Client: The target is a LOB domain-containing protein from fabids: MSSGRCAACKYLRRKCPSDCIFSPYFPSNNPQRFAYVHKIYGANNVGKILKQVPVYLRTEAANSMHFEAQCRMEDKIVIS

The starting nanobody, numbered sequentially along its chain, is: EVQLVESGGGLVQAGGSLRLSCVASGIISSLDLMAWYRQPPGNERDWVATIFRRLILYADSVKGRFTVSRDNAKNTLYLQMNSLEPEDTATYYCWDADYDIWGQGTLVTVSS

Co-folded model of the target and the binder:
Amino acid sequence: MSSGRCAACKYLRRKCPSDCIFSPYFPSNNPQRFAYVHKIYGANNVGKILKQVPVYLRTEAANSMHFEAQCRMEDKIVIS
Amino acid sequence: EVQLVESGGGLVQAGGSLRLSCVASGIISSLDLMAWYRQPPGNERDWVATIFRRLILYADSVKGRFTVSRDNAKNTLYLQMNSLEPEDTATYYCWDADYDIWGQGTLVTVSS
């Protein structure tokens, strides 16, 4: 059972439930993806946004959050 | 307590435009995550769009035709609806995640 945690649950240091809202969109093989969105949005807001959209759009929503978070992190580095 | 009040609905011909407003009032500490939903006659409430800071997400059925914006000084969320179709006929609701509250809705009727 130790190999089942998604990147979000690993980052948050918690058990990954079988119905984890993050698991399909933040796989453990890309930990930076969740780190970016957590930094910009926070895990609670990421979860709320994903639950709000229909399941078939959730991958696109997660990709949009990741892209926006990357842009904000890169803007901060370049500007400062 | 926080209240949301939608306005701007009405009767419009297909191809027309409307702008809906959602005004938040009361003791407000945060309105970061908000959304528009709609309920077509005889159907369940459908998600339309979500806004959180710079992030804006749209349902496929409205993408390119509807635009969400907000005026933080007025605590107002807007939905600009262009190229309206009869299938857009519904009661439109705004929702705030921080307070988990809904407005009473505003009716939009699009005639062919």

None of these binders has been made or tested, so all structures and binding effects are predictions.

My colleague thinks that editing the binder's phenylalanine 52 to glutamine weakens binding. Is that true?

Consultant: Yes, predicted binding is far weaker. In the starting design, our first reference, Phe52 of CDR2 rests against target Tyr41, Asn45 and Ile49. With glutamine, the binder has no reliable placement, which suggests that this patch needs a nonpolar partner.

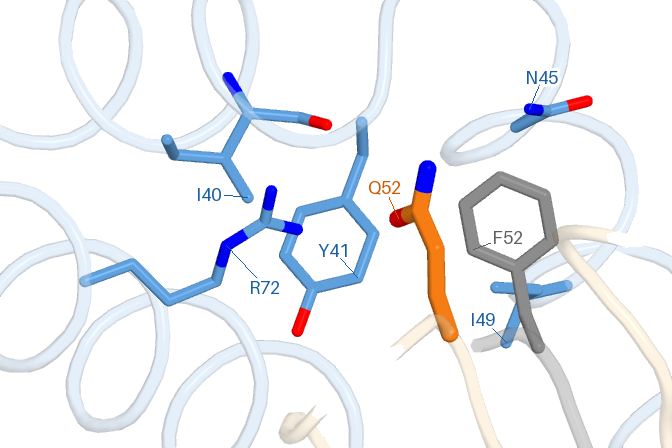
Phenylalanine 52 to glutamine, with the old side chain gray, the new one orange, and target residues including Tyr41, Asn45 and Ile49 blue. These views use one predicted model apiece and draw its polar contacts as dashes; the description keeps to bonds found in a majority of the models.

Client: Would the binder do better or worse after editing its leucine 57 to glutamine?

Consultant: Far worse, by prediction. Binder Leu57, also in CDR2, lies against target Ala61, and the variant finds no dependable fit. An amide is probably a poor match for alanine's methyl group.

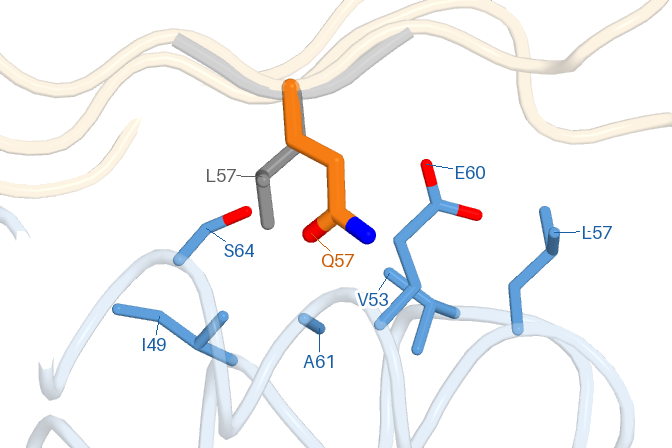
Leucine 57 to glutamine, overlaid on the reference pose near target Ile49, Val53 and Ala61.

Client: Is leucine 57 to lysine favourable or unfavourable?

Consultant: Strongly unfavourable for predicted binding. The binding position is again uncertain, plausibly because burying a charge against target Ala61 is costly.

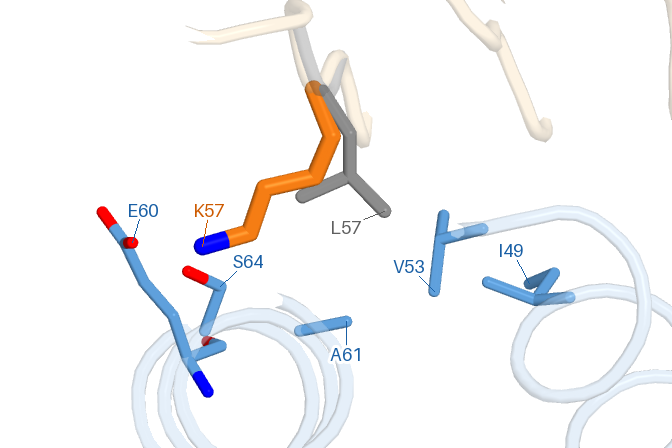
Leucine 57 to lysine, overlaid on the reference pose near target Val53, Glu60 and Ala61.

Client: My colleague expects phenylalanine 52 to histidine to bind more poorly than the reference. Do you agree?

Consultant: Yes, modelled binding is weaker, and no clear arrangement emerges. Histidine keeps an aromatic ring, but may be too polar to replace phenylalanine against target Tyr41 and Ile49.

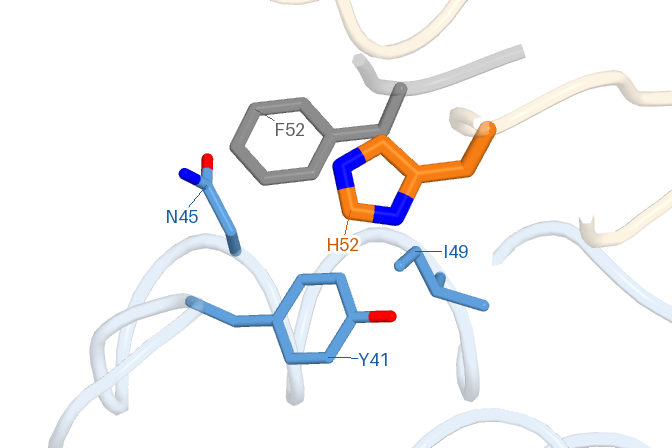
Phenylalanine 52 to histidine, beside target Tyr41, Asn45 and Ile49.

Client: Is binding better or worse with threonine 50 to phenylalanine plus phenylalanine 52 to tyrosine?

Consultant: Worse, the predictions say. In the reference, Thr50 of CDR2 hydrogen bonds to target Gln52, which a phenylalanine side chain cannot do. Tyrosine meanwhile adds a hydroxyl at a largely nonpolar contact. The variant cannot be placed reliably, and either edit could be responsible.

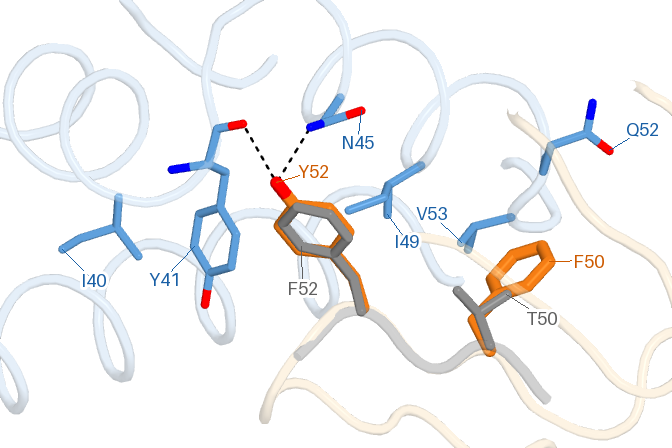
Threonine 50 to phenylalanine and phenylalanine 52 to tyrosine, near target Tyr41, Ile49 and Gln52.

Client: Tell me whether phenylalanine 52 to asparagine is favourable or unfavourable.

Consultant: Very unfavourable, as computed, with no trustworthy complex. Short, polar asparagine probably cannot cover target Tyr41 and Ile49 as the ring does.

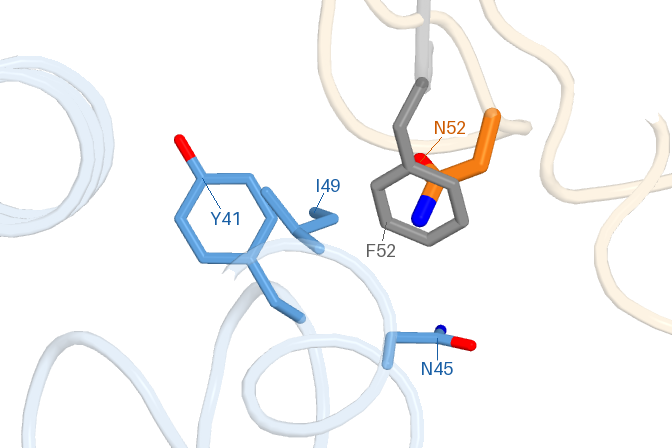
Phenylalanine 52 to asparagine, beside target Tyr41, Asn45 and Ile49.

Client: Does leucine 57 to isoleucine weaken binding, as my colleague believes?

Consultant: Yes, it is predicted to, and the binder's placement becomes doubtful. Isoleucine is also hydrophobic but branches closer to the backbone, so the fit against target Ala61 seems to depend on shape too.

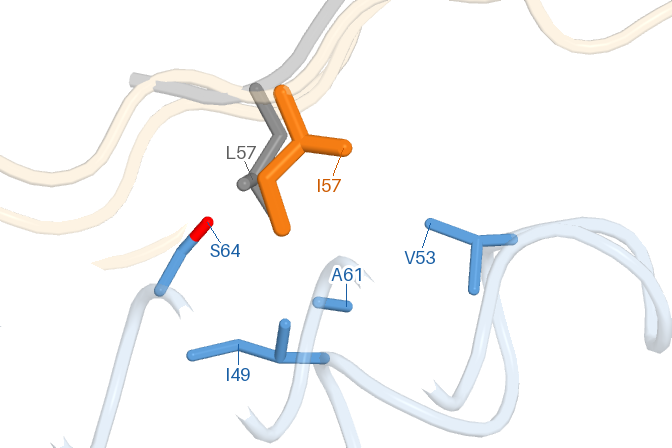
Leucine 57 to isoleucine, among target Ile49, Val53, Ala61 and Ser64.

Client: Would binding be better or worse after leucine 55 to glutamine?

Consultant: It is expected to be worse. Leu55 of CDR2 nestles against target Tyr41, Ser64 and Met65, whereas the variant has no well-defined fit. That mostly nonpolar surface probably offers an amide little in return for shedding water.

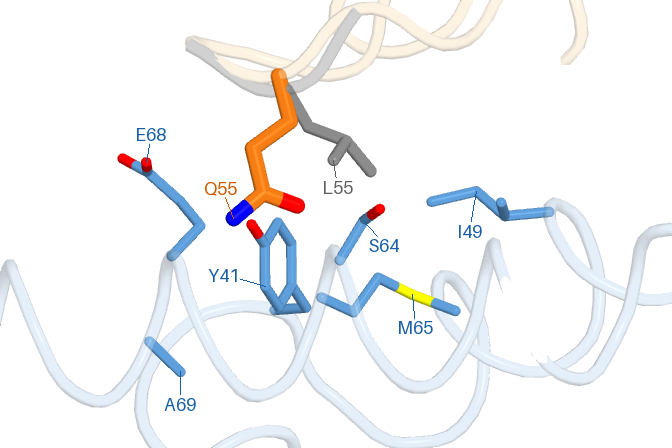
Leucine 55 to glutamine, overlaid on the reference pose near target Tyr41, Ser64 and Met65.

Client: Is phenylalanine 52 to glutamate favourable or unfavourable?

Consultant: Highly unfavourable in the predictions. No convincing complex forms, perhaps because a carboxylate would be buried where the ring meets target Tyr41 and Ile49.

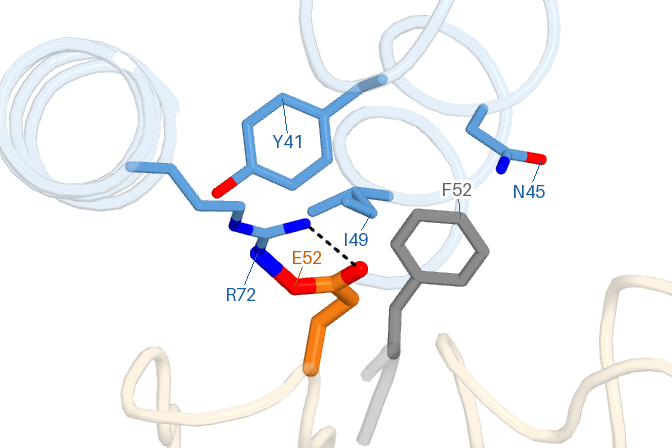
Phenylalanine 52 to glutamate, with target Tyr41, Asn45, Ile49 and Arg72.

Client: My colleague suspects that alanine 35 to serine with phenylalanine 52 to leucine binds more poorly. What is your opinion?

Consultant: No, it is predicted to bind more strongly, and this variant becomes the reference. Ala35 of CDR1 only grazes target Gln52, while serine hydrogen bonds to it. Binder Leu52 keeps the contacts with target Tyr41, Asn45 and Ile49, so a ring is not essential there. Framework Trp47 loses contact with target Leu57. The new hydrogen bond may help, but the two edits' contributions cannot be separated here.

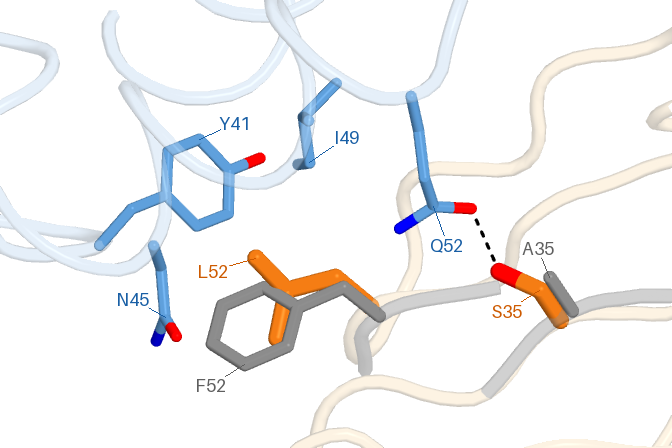
Alanine 35 to serine and phenylalanine 52 to leucine, with target Tyr41, Asn45, Ile49 and Gln52.

Client: Would the binder fare better or worse with leucine 55 to tryptophan?

Consultant: Worse, as modelled. In this reference, binder Leu55 touches target Ser64 and Met65; tryptophan trades Met65 for Phe67. Binder Leu52 leaves target Tyr41 and Asn45 and picks up Met65, so the bulky ring appears to disturb the neighbouring fit.

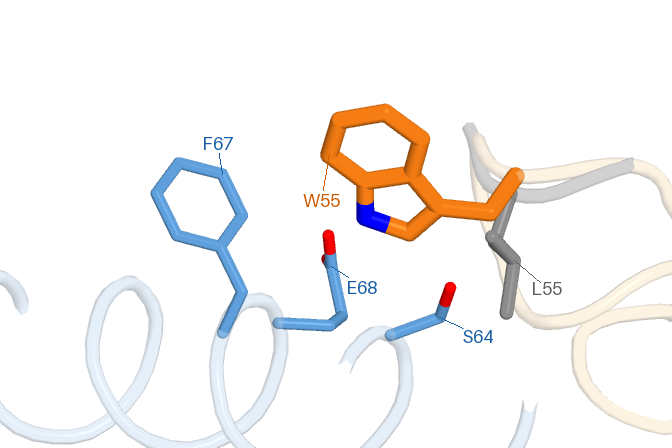
Leucine 55 to tryptophan, with the reference overlaid on the new pose near target Ser64, Phe67 and Glu68.

Client: State whether leucine 55 to threonine is favourable or unfavourable.

Consultant: Unfavourable, by prediction. Threonine keeps target Ser64 but loses Met65, perhaps for lack of reach. The binder shifts, and its Leu52 comes away from target Tyr41 and Asn45. A new salt bridge from binder Arg53 to target Glu68 evidently does not compensate.

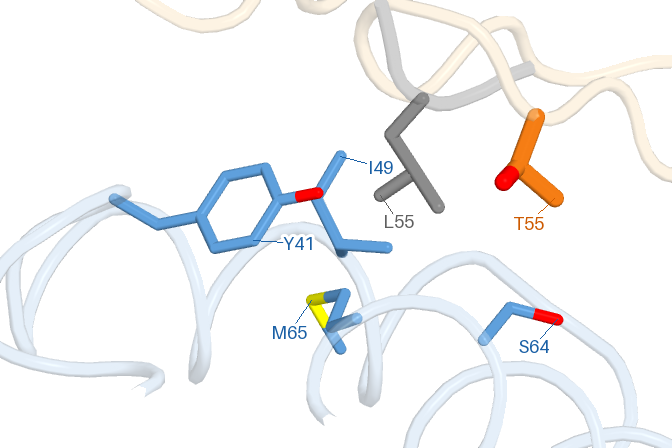
Leucine 55 to threonine, among target Tyr41, Ile49, Ser64 and Met65.

Client: Is my colleague correct that leucine 55 to methionine weakens binding?

Consultant: Yes, predicted binding falls sharply. Methionine also keeps target Ser64 and loses Met65, and the binder moves, again taking its Leu52 off target Tyr41 and Asn45. Since methionine is hydrophobic too, leucine's particular shape seems to matter.

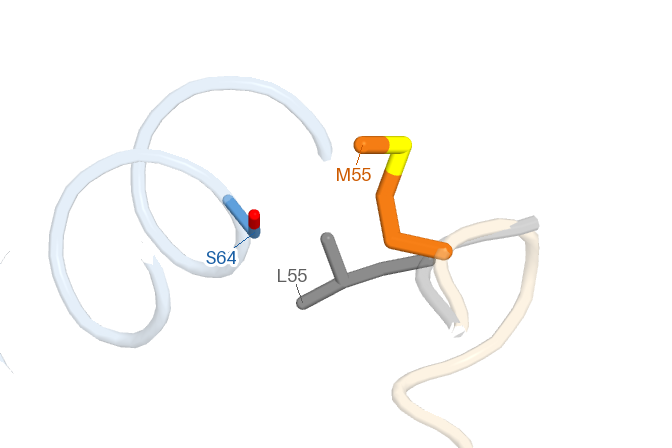
Leucine 55 to methionine, with the reference overlaid on the new pose beside target Ser64.

Client: Better or worse after threonine 50 to serine and arginine 54 to isoleucine?

Consultant: Far worse in the predictions, with no credible placement. Binder Thr50 hydrogen bonds to target Gln52, and Arg54 of CDR2 leans on target Arg72 despite their like charges. Serine keeps a hydroxyl and isoleucine removes the repulsion, so the contacts do not readily explain the drop, and neither edit can be singled out.

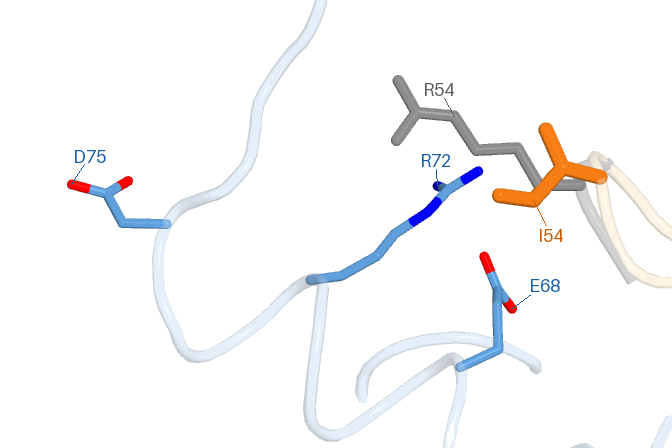
Arginine 54 to isoleucine, near target Glu68, Arg72 and Asp75.

Client: Is serine 35 to glycine favourable or unfavourable?

Consultant: Strongly unfavourable for computed binding. The hydrogen bond to target Gln52 disappears and glycine makes no lasting contact, although binder Trp47 regains target Leu57. This supports a role for the serine hydroxyl, though glycine might also loosen the backbone.

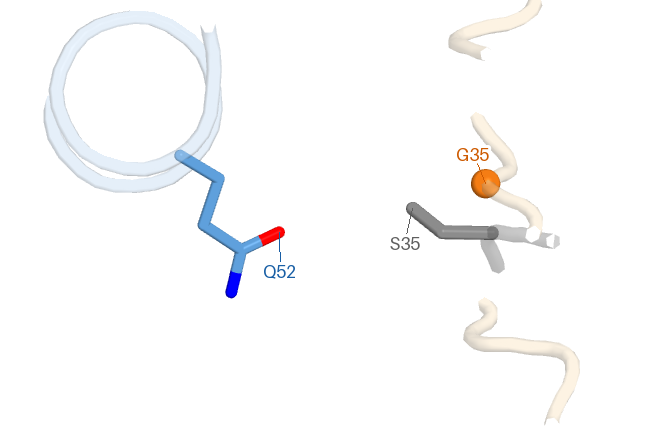
Serine 35 to glycine, beside target Gln52.

Client: My colleague thinks leucine 52 to lysine binds less well than the reference. Is that so?

Consultant: Yes, it is expected to bind far less well. Leucine's fit against target Tyr41, Asn45 and Ile49 gives way to an uncertain arrangement. Both charges fare badly here, consistent with a need for a nonpolar side chain.

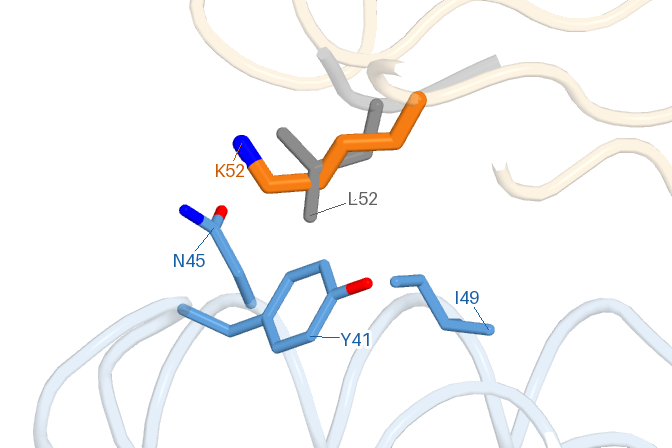
Leucine 52 to lysine, beside target Tyr41, Asn45 and Ile49.

Client: Would leucine 55 to glutamate with tyrosine 58 to leucine bind better or worse?

Consultant: Worse, as predicted. Glutamate loses target Met65 and only skims Ser64, while either side chain at CDR2 position 58 just brushes target Leu57. The binder shifts: its Asp32 gains a salt bridge to target Arg72, but its Leu52 loses target Tyr41 and Asn45. This resembles other position 55 variants, though the edit at 58 may contribute.

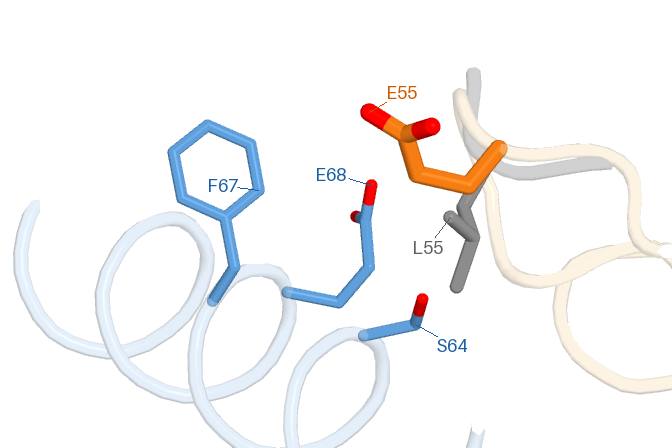
Leucine 55 to glutamate, with the reference overlaid on the new pose near target Ser64, Phe67 and Glu68.

Client: Would you call tryptophan 95 to tyrosine favourable or unfavourable?

Consultant: Highly favourable for predicted binding, and this variant becomes the reference. Either ring at this CDR3 position lies against target Gln52. With tyrosine, binder Trp47 also gains contact with Gln52, and binder Arg53 no longer sits near the like charge of target Arg72. The smaller ring may let the surfaces settle together, though these modest changes only partly explain so large a gain.

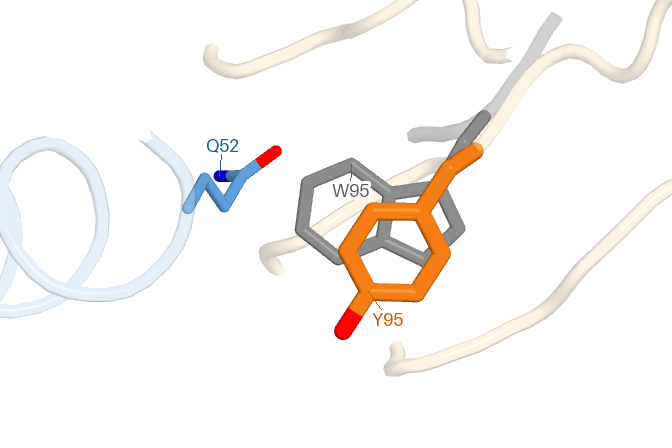
Tryptophan 95 to tyrosine, beside target Gln52.

Client: Does alanine 59 to leucine weaken binding, as my colleague supposes?

Consultant: No, modelled binding is stronger, and the edit is kept. Ala59 of CDR2 lightly touches target Leu57, and leucine only brushes target Tyr56 and Leu57. The benefit may be indirect: neighbouring framework Asp60 now rests against target Tyr56, hydrogen bonds to it, and is clear of the like charge of target Glu60.

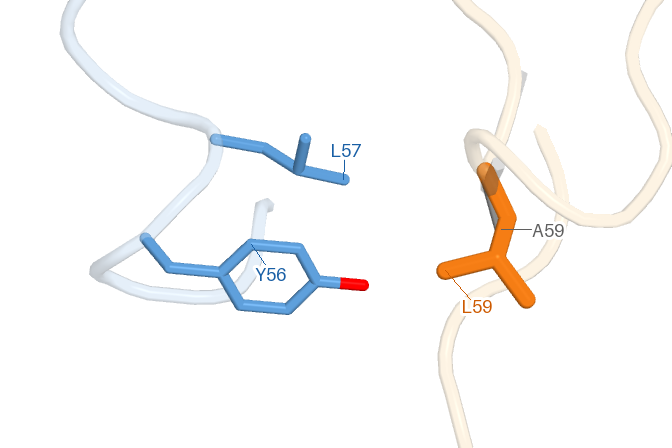
Alanine 59 to leucine, beside target Tyr56 and Leu57.

Client: Which design is best overall?

Consultant: The one combining alanine 35 to serine, phenylalanine 52 to leucine, alanine 59 to leucine and tryptophan 95 to tyrosine. It is predicted to bind far better than the start, with a confidently modelled interface. Its sequence is: EVQLVESGGGLVQAGGSLRLSCVASGIISSLDLMSWYRQPPGNERDWVATILRRLILYLDSVKGRFTVSRDNAKNTLYLQMNSLEPEDTATYYCYDADYDIWGQGTLVTVSS

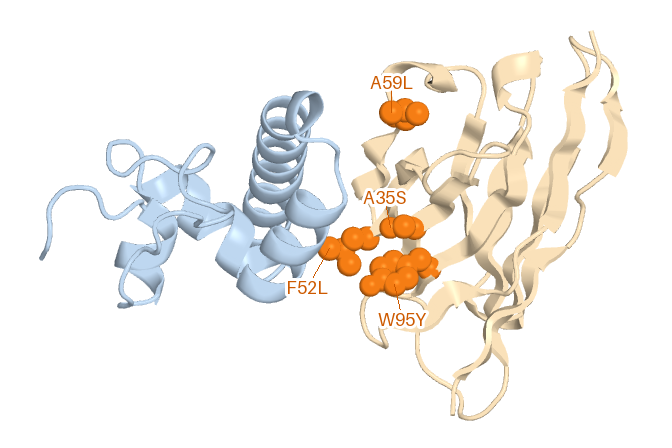
The final complex, with the target pale blue, the binder pale orange and the side chains that differ from the start as orange spheres.

Client: What does this target want from a binder?

Consultant: The predictions favour CDR2 leucines against the target's helices. Binder Leu52 covers target Tyr41, Asn45 and Ile49; binder Leu55 meets target Tyr41, Ser64, Met65 and Glu68; and binder Leu57 sits on target Ala61.

They also favour surrounding target Gln52, with hydrogen bonds from the hydroxyls of binder Ser35 and Tyr37, and ring contacts from binder Trp47 and Tyr95. Leucine is preferred to alanine at binder position 59, perhaps because it helps binder Asp60 engage target Tyr56. The best design also has a salt bridge from binder Lys63 to target Glu60 and a hydrogen bond from binder Arg53 to the backbone of target Ile40, though no variant edits those residues.

The predictions disfavour polar or charged side chains at binder positions 52, 55 and 57, and glycine at 35. Even hydrophobic replacements fall short of leucine: isoleucine at 57, and methionine or tryptophan at 55. Binder Thr50 and Arg54 seem safer kept, although that evidence comes only from paired edits. Where a variant gains a salt bridge but disrupts the central nonpolar contacts, predicted binding still falls.